Interviewer: A glutamine on one strand of the target, a phage adaptor protein from Bradyrhizobium, meets both a strand and a helix of our 70-residue minibinder.

The target sequence is: MTLGELKAQFKLMLNNNVVNKSDTLVSLFINQSIMRLQRELRVPFMEKQILYTIPPDFTKLAIPSDLLELIAVMVDADADGILEYQLRKSSLTEVVRDSQIPGQAPRRYTRQGGSWILGPTPGAGDKVLIHYYAEFAALTEDTDTNTALKVAWDAVMYGALAAAYSYLKDVENRAEAEATYTQITQNLQKMADADELAADAVMAPALRLDTDGEW

The starting binder is: SRLLRQASEQLRKMQELRAIFPGLPGGGPNQVFSDEMFEDSPEDPDDPALQELMRYYRAFPALLREAARQ

Co-folded model of the target and the binder:
């Protein structure tokens, strides 16, 4: 599903000449729905990982501009491709004190403005893996798509219809669109939660069958 | 921990497989792993190495979450 295809489907469902003639209004309602959806969902298809390579003269790690919620921060301190441990969130004071000791493996992090500060300061070549929930990619052209349009376009459409009916003061149709949007998003969240529980169960038995978990 | 060793093996494997496909997005000095890595690829979607990369990528988040709980 592309943005243009979603606009076409939205216009057919809304069937309102005033809104449908305004690309500005159609785009507004679709974007409002996407923003609403990314606030309300925390599902696997929103997850993203970045593996940072620490440069020489490192001072701080830029927070990804699309970060909604951090899940974990892990470190490969000897650059051998092995993640050794997770960083712990700590106070600014503790991290700043530790960050003055260069060339040691980091243990703590904290946010300072648009960046994370690590303490101790990692050495050049260390790897830091960020695992987080990301914003959906922006849609600017009718040929554009994103993960929300690929796996949840119906939620986006009914959210946009609810916004349009609110603009038009159509209480009955807004309530119907809202109910459909809520049903779709709750089902997406339930399916994602069930998949996580099933994956945890499978990983747990498999890990018990590794060297430590022979039972 | 053993979960971190498993996560590290999957990460290493994903990096090796990505290196086969230099056209995949997110392959700079700070490597990005996301669903969009596979969506706009010029690569053959039936390529066995690409399918293996996708399989590791899809299993990786659950392993990271479990490792983070330790």
């Amino acid at each position: 599903m592309t943005l243009g295809e979603l606009k076409a489907q939205f216009k057919l469902m809304l069937n309102n000449n005033v809104v449908n003639k305004s690309d500005t209004l159609v785009s507004l309602f679709i974007n409002q729905s996407i923003m609403r959806l990314q606030r309300e969902l925390r599902v696997p298809f929103m997850e993203k990982q970045i593996l940072y390579t620490i440069p020489p003269d490192f001072t701080k790690l830029a927070i990804p501009s699309d970060l909604l919620e951090l899940i974990a921060v892990m470190v490969d301190a000897d650059a051998d491709g092995i993640l050794e441990y997770q960083l712990r969130k700590s106070s600014l004071t503790e991290v700043v004190r530790d960050s003055q000791i260069p060339g040691q493996a980091p243990r703590r992090y904290t946010r300072q403005g648009g960046s994370w500060i690590l303490g101790p300061t990692p050495g050049a070549g260390d790897k830091v893996l960020i695992h987080y929930y990301a914003e959906f990619a922006a849609l600017t052209e009718d040929t554009d798509t994103n993960t929300a349009l690929k796996v949840a376009w119906d939620a986006v459409m009914y959210g946009a219809l609810a916004a349009a009916y609110s603009y038009l003061k159509d209480v009955e149709n807004r309530a119907e669109a809202e109910a459909t949007y809520t049903q779709i998003t709750q089902n997406l969240q339930k399916m994602a939660d069930a998949d996580e529980l099933a994956a945890d169960a499978v990983m747990a038995p498999a890990l018990r069958l590794d060297t430590d978990g022979e039972w | 921990s053993r979960l971190l060793r498993q996560a590290s093996e999957q990460l290493r494997k994903m990096q090796e497989l990505r290196a086969i496909f230099p056209g995949l997005p997110g392959g700079g000095p700070n490597q990005v792993f996301s669903d969009e890595m596979f969506e706009d690829s010029p690569e053959d979607p039936d390529d066995p190495a690409l399918q293996e990369l996708m399989r590791y990528y899809r299993a990786f988040p659950a392993l990271l979450r479990e490792a983070a709980r330790q």

How do they fit together?

Designer: That glutamine is Gln49. The binder's short strand pairs with the target backbone at Gln49 and Leu51, while its third helix lies against Gln49 and nearby nonpolar side chains. All the structures and outcomes here are computed, not measured. Each mutant is compared with the template, meaning the best design so far.

Interviewer: How does leucine in place of Phe60 alter the way the binder recognises the target?

Designer: Predicted recognition is far worse. In the binder's third helix, Phe60 rests against the target's Gln49 and Leu129. The mutant has no reliable placement, so I can only infer that leucine fills that space less well than the broad ring.

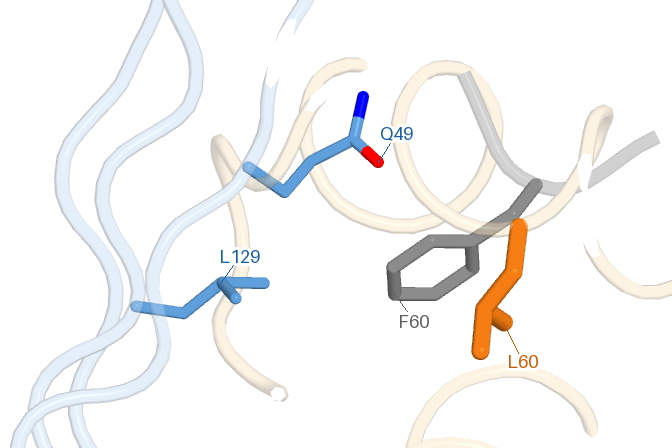
Leucine in place of Phe60, overlaid on the template's pose, with the old side chain gray, the new one orange, and target Gln49 and Leu129 blue. These views use one predicted model apiece and draw its polar contacts as dashes; the text follows the consensus of the predictions, so the two can differ.

Interviewer: Does leucine in place of Gln31, on the binder's strand, strengthen or weaken the complex?

Designer: It weakens the modelled complex greatly, leaving its arrangement uncertain. Gln31 makes a backbone hydrogen bond with the target's Leu51. Leucine has the same backbone groups, so that contact doesn't explain the loss.

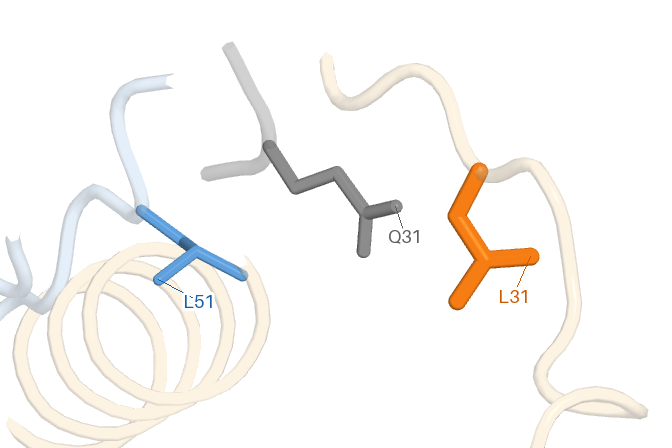
Leucine in place of Gln31, overlaid on the template's pose beside target Leu51.

Interviewer: Is the mutant with leucine in place of both Ser8 and Glu36 predicted to strengthen or weaken binding?

Designer: It's predicted to weaken it sharply, with no dependable pose. Ser8, in the binder's first helix, touches the target's Ile82 and hydrogen-bonds to its Leu83 backbone. Glu36, in the second helix, only grazes target Ala137 and Thr147. Losing serine's hydroxyl may matter, but I can't separate the two mutations.

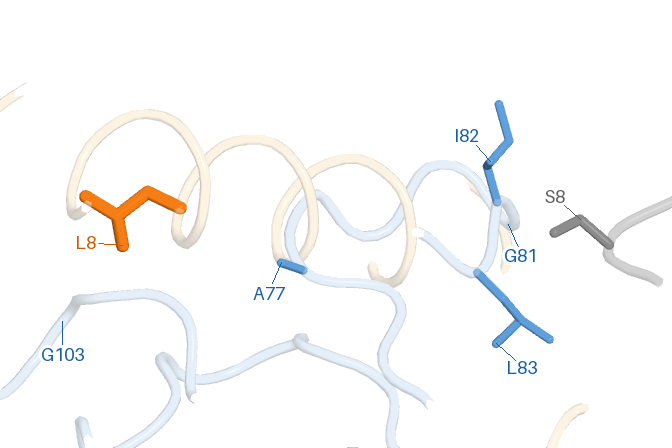
Leucine in place of Ser8, overlaid on the template's pose near target Gly81, Ile82 and Leu83.

Interviewer: Say what glutamine in place of Glu36 does to the interaction.

Designer: It tightens the predicted interaction, and this mutant becomes the template. Where glutamate hardly reaches, glutamine settles against the target's Ala137 and Asn146 and hydrogen-bonds to the backbone of its Thr145 and Thr147. An amide can donate hydrogen bonds as well as accept them, which probably suits this exposed backbone. The binder's Tyr57 also gains hydrogen bonds to the target.

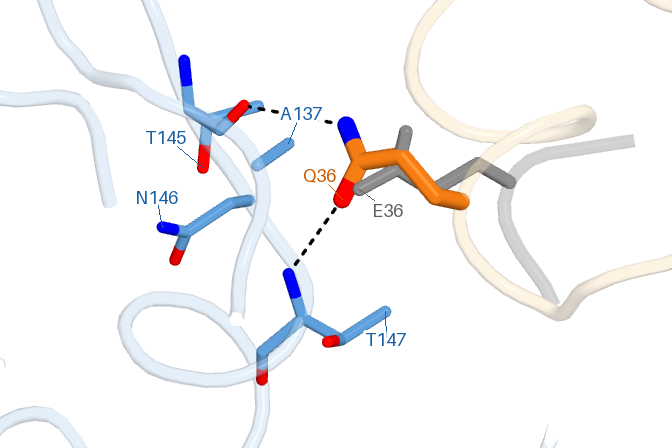
Glutamine in place of Glu36, with target Ala137, Thr145, Asn146 and Thr147.

Interviewer: Does lysine in place of Tyr57 compromise binding relative to the template?

Designer: Yes, predicted binding suffers badly. From the binder's third helix, Tyr57 lies against target Gln49 and hydrogen-bonds both to it and to the target's Glu47 backbone. The mutant can't be placed with confidence; flexible lysine is presumably a poor substitute for a rigid ring tipped with a hydroxyl.

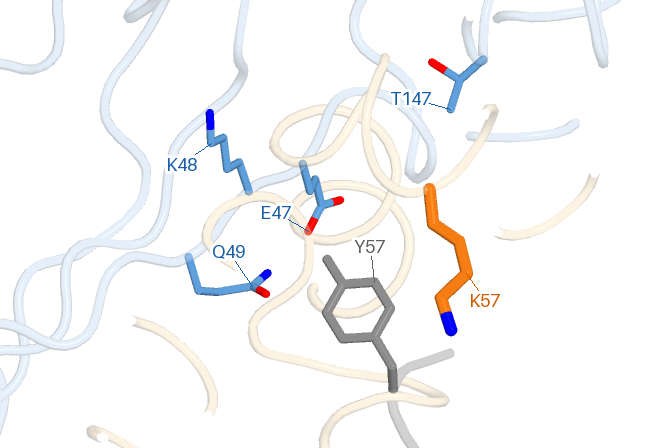
Lysine in place of Tyr57, overlaid on the template's pose near target Glu47, Lys48 and Gln49.

Interviewer: Gain, loss or no change from isoleucine in place of Glu39?

Designer: A predicted gain, and it's carried forward. Glu39, in the binder's second helix, forms a salt bridge with target Lys150. Isoleucine gives that up but still touches the lysine, and adds the target's Thr145, Asn146 and Thr147. Polar residues have carbon surfaces too, and covering them seems worth more here than the charge pair.

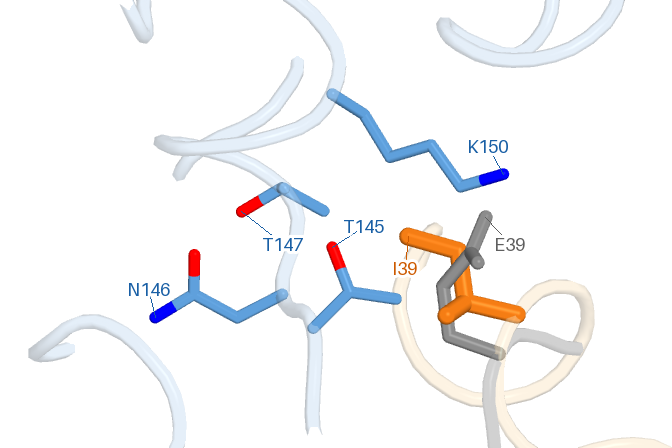
Isoleucine in place of Glu39, with target Thr145, Asn146, Thr147 and Lys150.

Interviewer: How do tryptophan in place of Gln15 and threonine in place of Ala68 alter recognition?

Designer: Computed recognition worsens greatly. In the binder's first helix, Gln15 skims target Leu51, whereas tryptophan meets target Lys127. In the third helix, Ala68's backbone hydrogen bond to target Gln86 gives way to threonine packing against that residue and target Met74. The binder's Tyr57 also loses its hold on target Gln49, which may be the cost, though either mutation could be responsible.

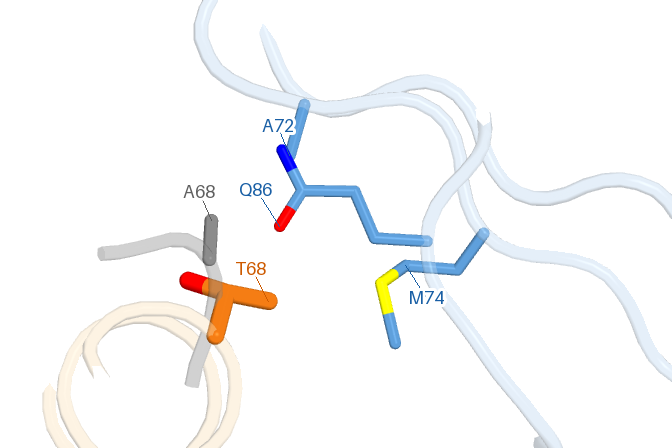
Threonine in place of Ala68, with target Ala72, Met74 and Gln86.

Interviewer: Does glutamine in place of Arg12 strengthen or weaken the complex?

Designer: Neither, by prediction, so the template stays. Arg12, in the binder's first helix, has no lasting target contact, while glutamine hydrogen-bonds to the backbone of target Gly81. An added hydrogen bond may bring little when it merely replaces one with water.

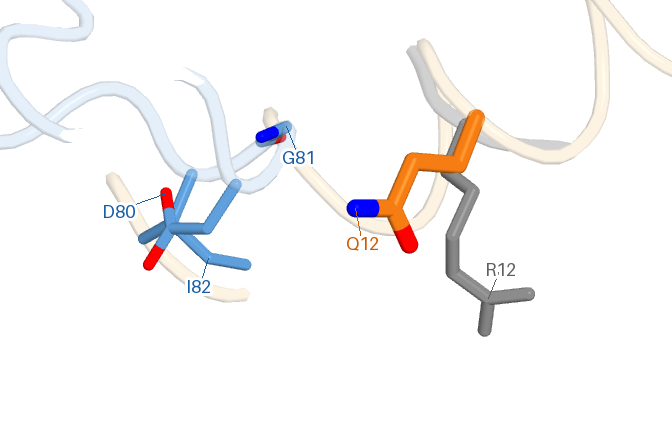
Glutamine in place of Arg12, with target Asp80, Gly81 and Ile82.

Interviewer: Is the mutant with methionine in place of Gln15 predicted to bind more strongly or more weakly?

Designer: Predicted binding stays about the same, and the mutation isn't kept. Methionine makes fuller contact with target Leu51 than glutamine does, but the binder's third helix loses some packing, perhaps cancelling any benefit.

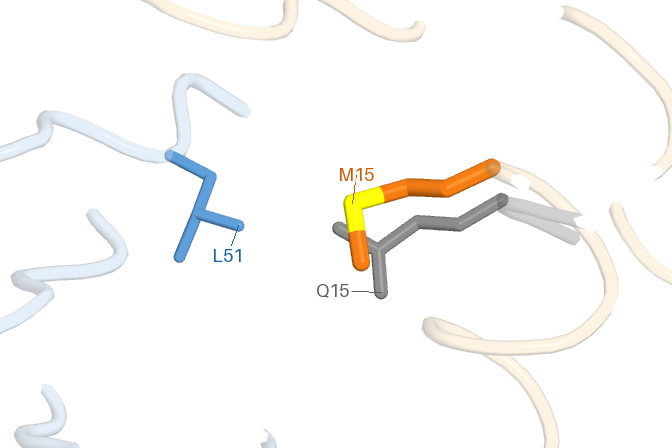
Methionine in place of Gln15, with target Leu51.

Interviewer: Say what histidine in place of Gln36, together with methionine in place of the binder's Gln51, does to the interaction.

Designer: The modelled interaction loosens considerably. Histidine touches only target Thr147, glutamine's hydrogen bonds to the target backbone disappear, and the binder shifts. Position 51, in its third helix, has no consistent target contact before or after. That points toward histidine as the cause, without isolating it.

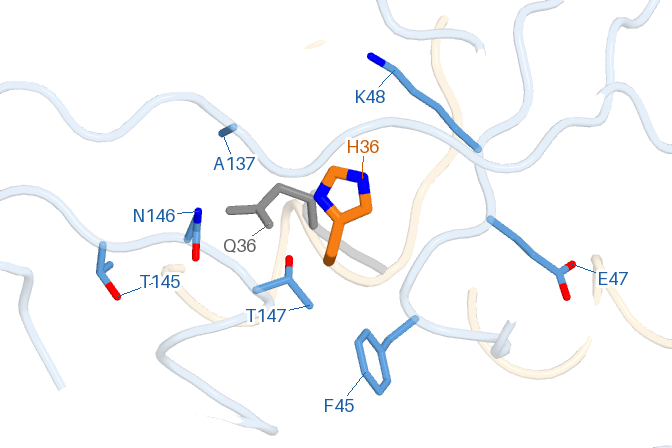
Histidine in place of Gln36, with target Ala137, Thr145, Asn146 and Thr147.

Interviewer: Do lysine in place of Met54 and valine in place of Pro61 compromise binding?

Designer: No, they're a predicted improvement, and both join the template. They sit in the binder's third helix. Lysine gives up methionine's contact with target Leu207, while valine, like proline, just brushes the target's Glu47, Gln49 and His131. The binder shifts, its Ser1 pairing backbones with target Glu84 and its Leu64 reaching target Met74. Removing proline may let the helix settle better, but neither mutation can take the credit alone.

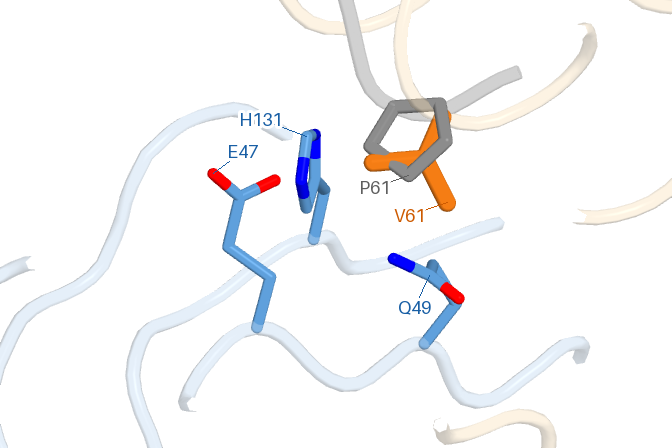
Valine in place of Pro61, with target Glu47, Gln49 and His131.

Interviewer: Gain, loss or no change from glutamine in place of Arg65?

Designer: Essentially no predicted change, so arginine stays. From the binder's third helix, it touches target Pro44 and forms salt bridges with target Glu47 and Glu196. Glutamine lies against Glu47 and hydrogen-bonds to it, which is apparently enough.

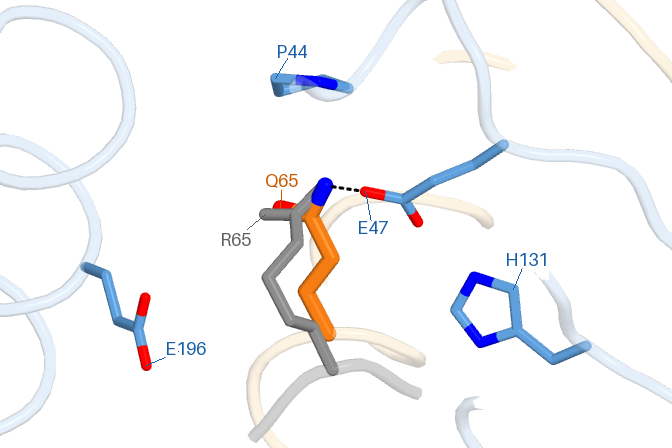
Glutamine in place of Arg65, with target Pro44, Glu47, His131 and Glu196.

Interviewer: How do lysine in place of Leu4 and threonine in place of Tyr57 alter recognition?

Designer: It's predicted to be much worse. Leu4, in the binder's first helix, nestles among the target's Met74, Leu83 and Tyr85; lysine meets target Glu84 instead. Threonine scarcely reaches target Gln49 and loses tyrosine's hydrogen bond. A charge on a nonpolar patch and a missing ring could each hurt, though their shares are unknown.

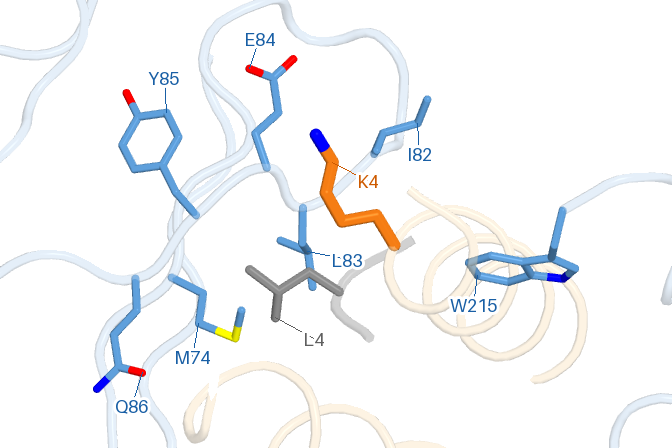
Lysine in place of Leu4, with target Met74, Leu83, Glu84 and Tyr85.

Interviewer: Does glutamine in place of Ile39 strengthen or weaken the complex?

Designer: It weakens the predicted complex. Glutamine still touches target Thr147 and Lys150, and adds a hydrogen bond to that threonine's backbone. But isoleucine's packing against target Thr145 and Asn146 goes, as does the bond from the binder's Gln36 to Thr145. Like glutamate, glutamine seems to fit this surface less well than a branched hydrocarbon.

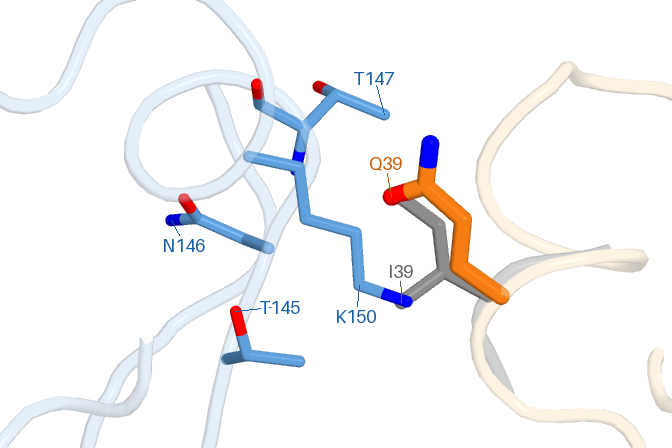
Glutamine in place of Ile39, with target Thr145, Asn146, Thr147 and Lys150.

Interviewer: Is threonine in place of Arg69 predicted to strengthen or weaken binding?

Designer: Neither; predicted binding holds about level, and the template is unchanged. Near the binder's end, Arg69 forms salt bridges with target Glu196 and Asp200, while threonine makes no persistent contact. Those bridges seem to add little, perhaps because water competes for the charges.

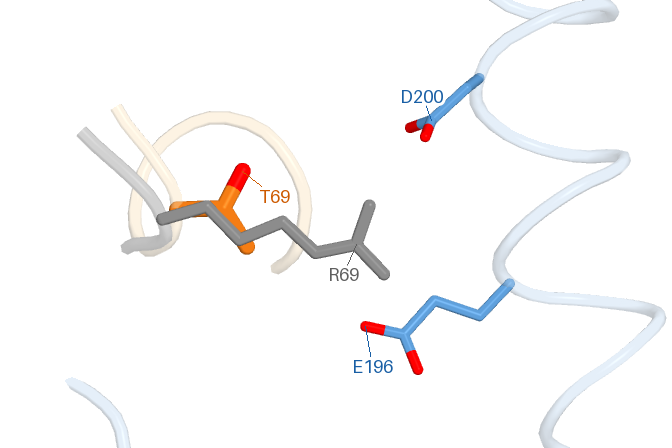
Threonine in place of Arg69, with target Glu196 and Asp200.

Interviewer: Which design comes out best overall?

Designer: The one with glutamine in place of Glu36, isoleucine in place of Glu39, lysine in place of Met54 and valine in place of Pro61. It's predicted to be far better than the start, with a confidently modelled interface.

Its sequence is: SRLLRQASEQLRKMQELRAIFPGLPGGGPNQVFSDQMFIDSPEDPDDPALQELKRYYRAFVALLREAARQ

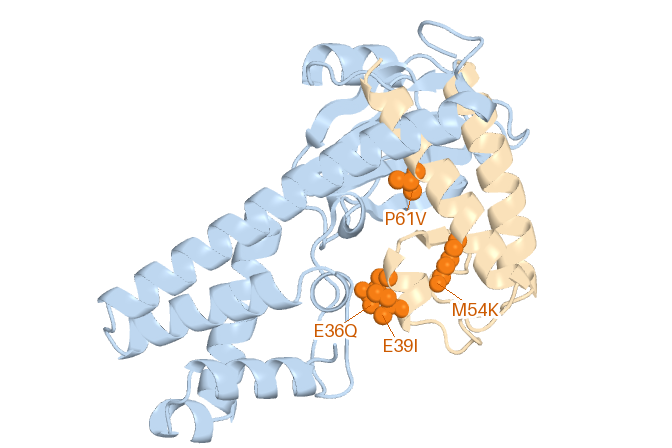
The final complex, with the target pale blue, the binder pale orange, and side chains that differ from the start as orange spheres.

Interviewer: So what does this target want from a binder?

Designer: The predictions favor a strand paired with the target backbone at Gln49 and Leu51, with the binder's aromatic Tyr57 and Phe60 against Gln49. Around the target's Thr145 to Lys150, they favor a hydrogen-bonding amide at binder position 36 and a branched nonpolar side chain at 39. The best model also sets the binder's Leu4 and Leu64 against target Met74, keeps the small, polar Ser8, and carries Lys54 with Val61, though none of these is tested alone.

They argue against swapping those aromatic rings for leaner side chains, putting leucine at binder position 31, or trading the packing at 39 for a polar contact. An extra hydrogen bond at binder position 12 brings no clear predicted gain, and the salt bridges at either 65 or 69 can go at little predicted cost.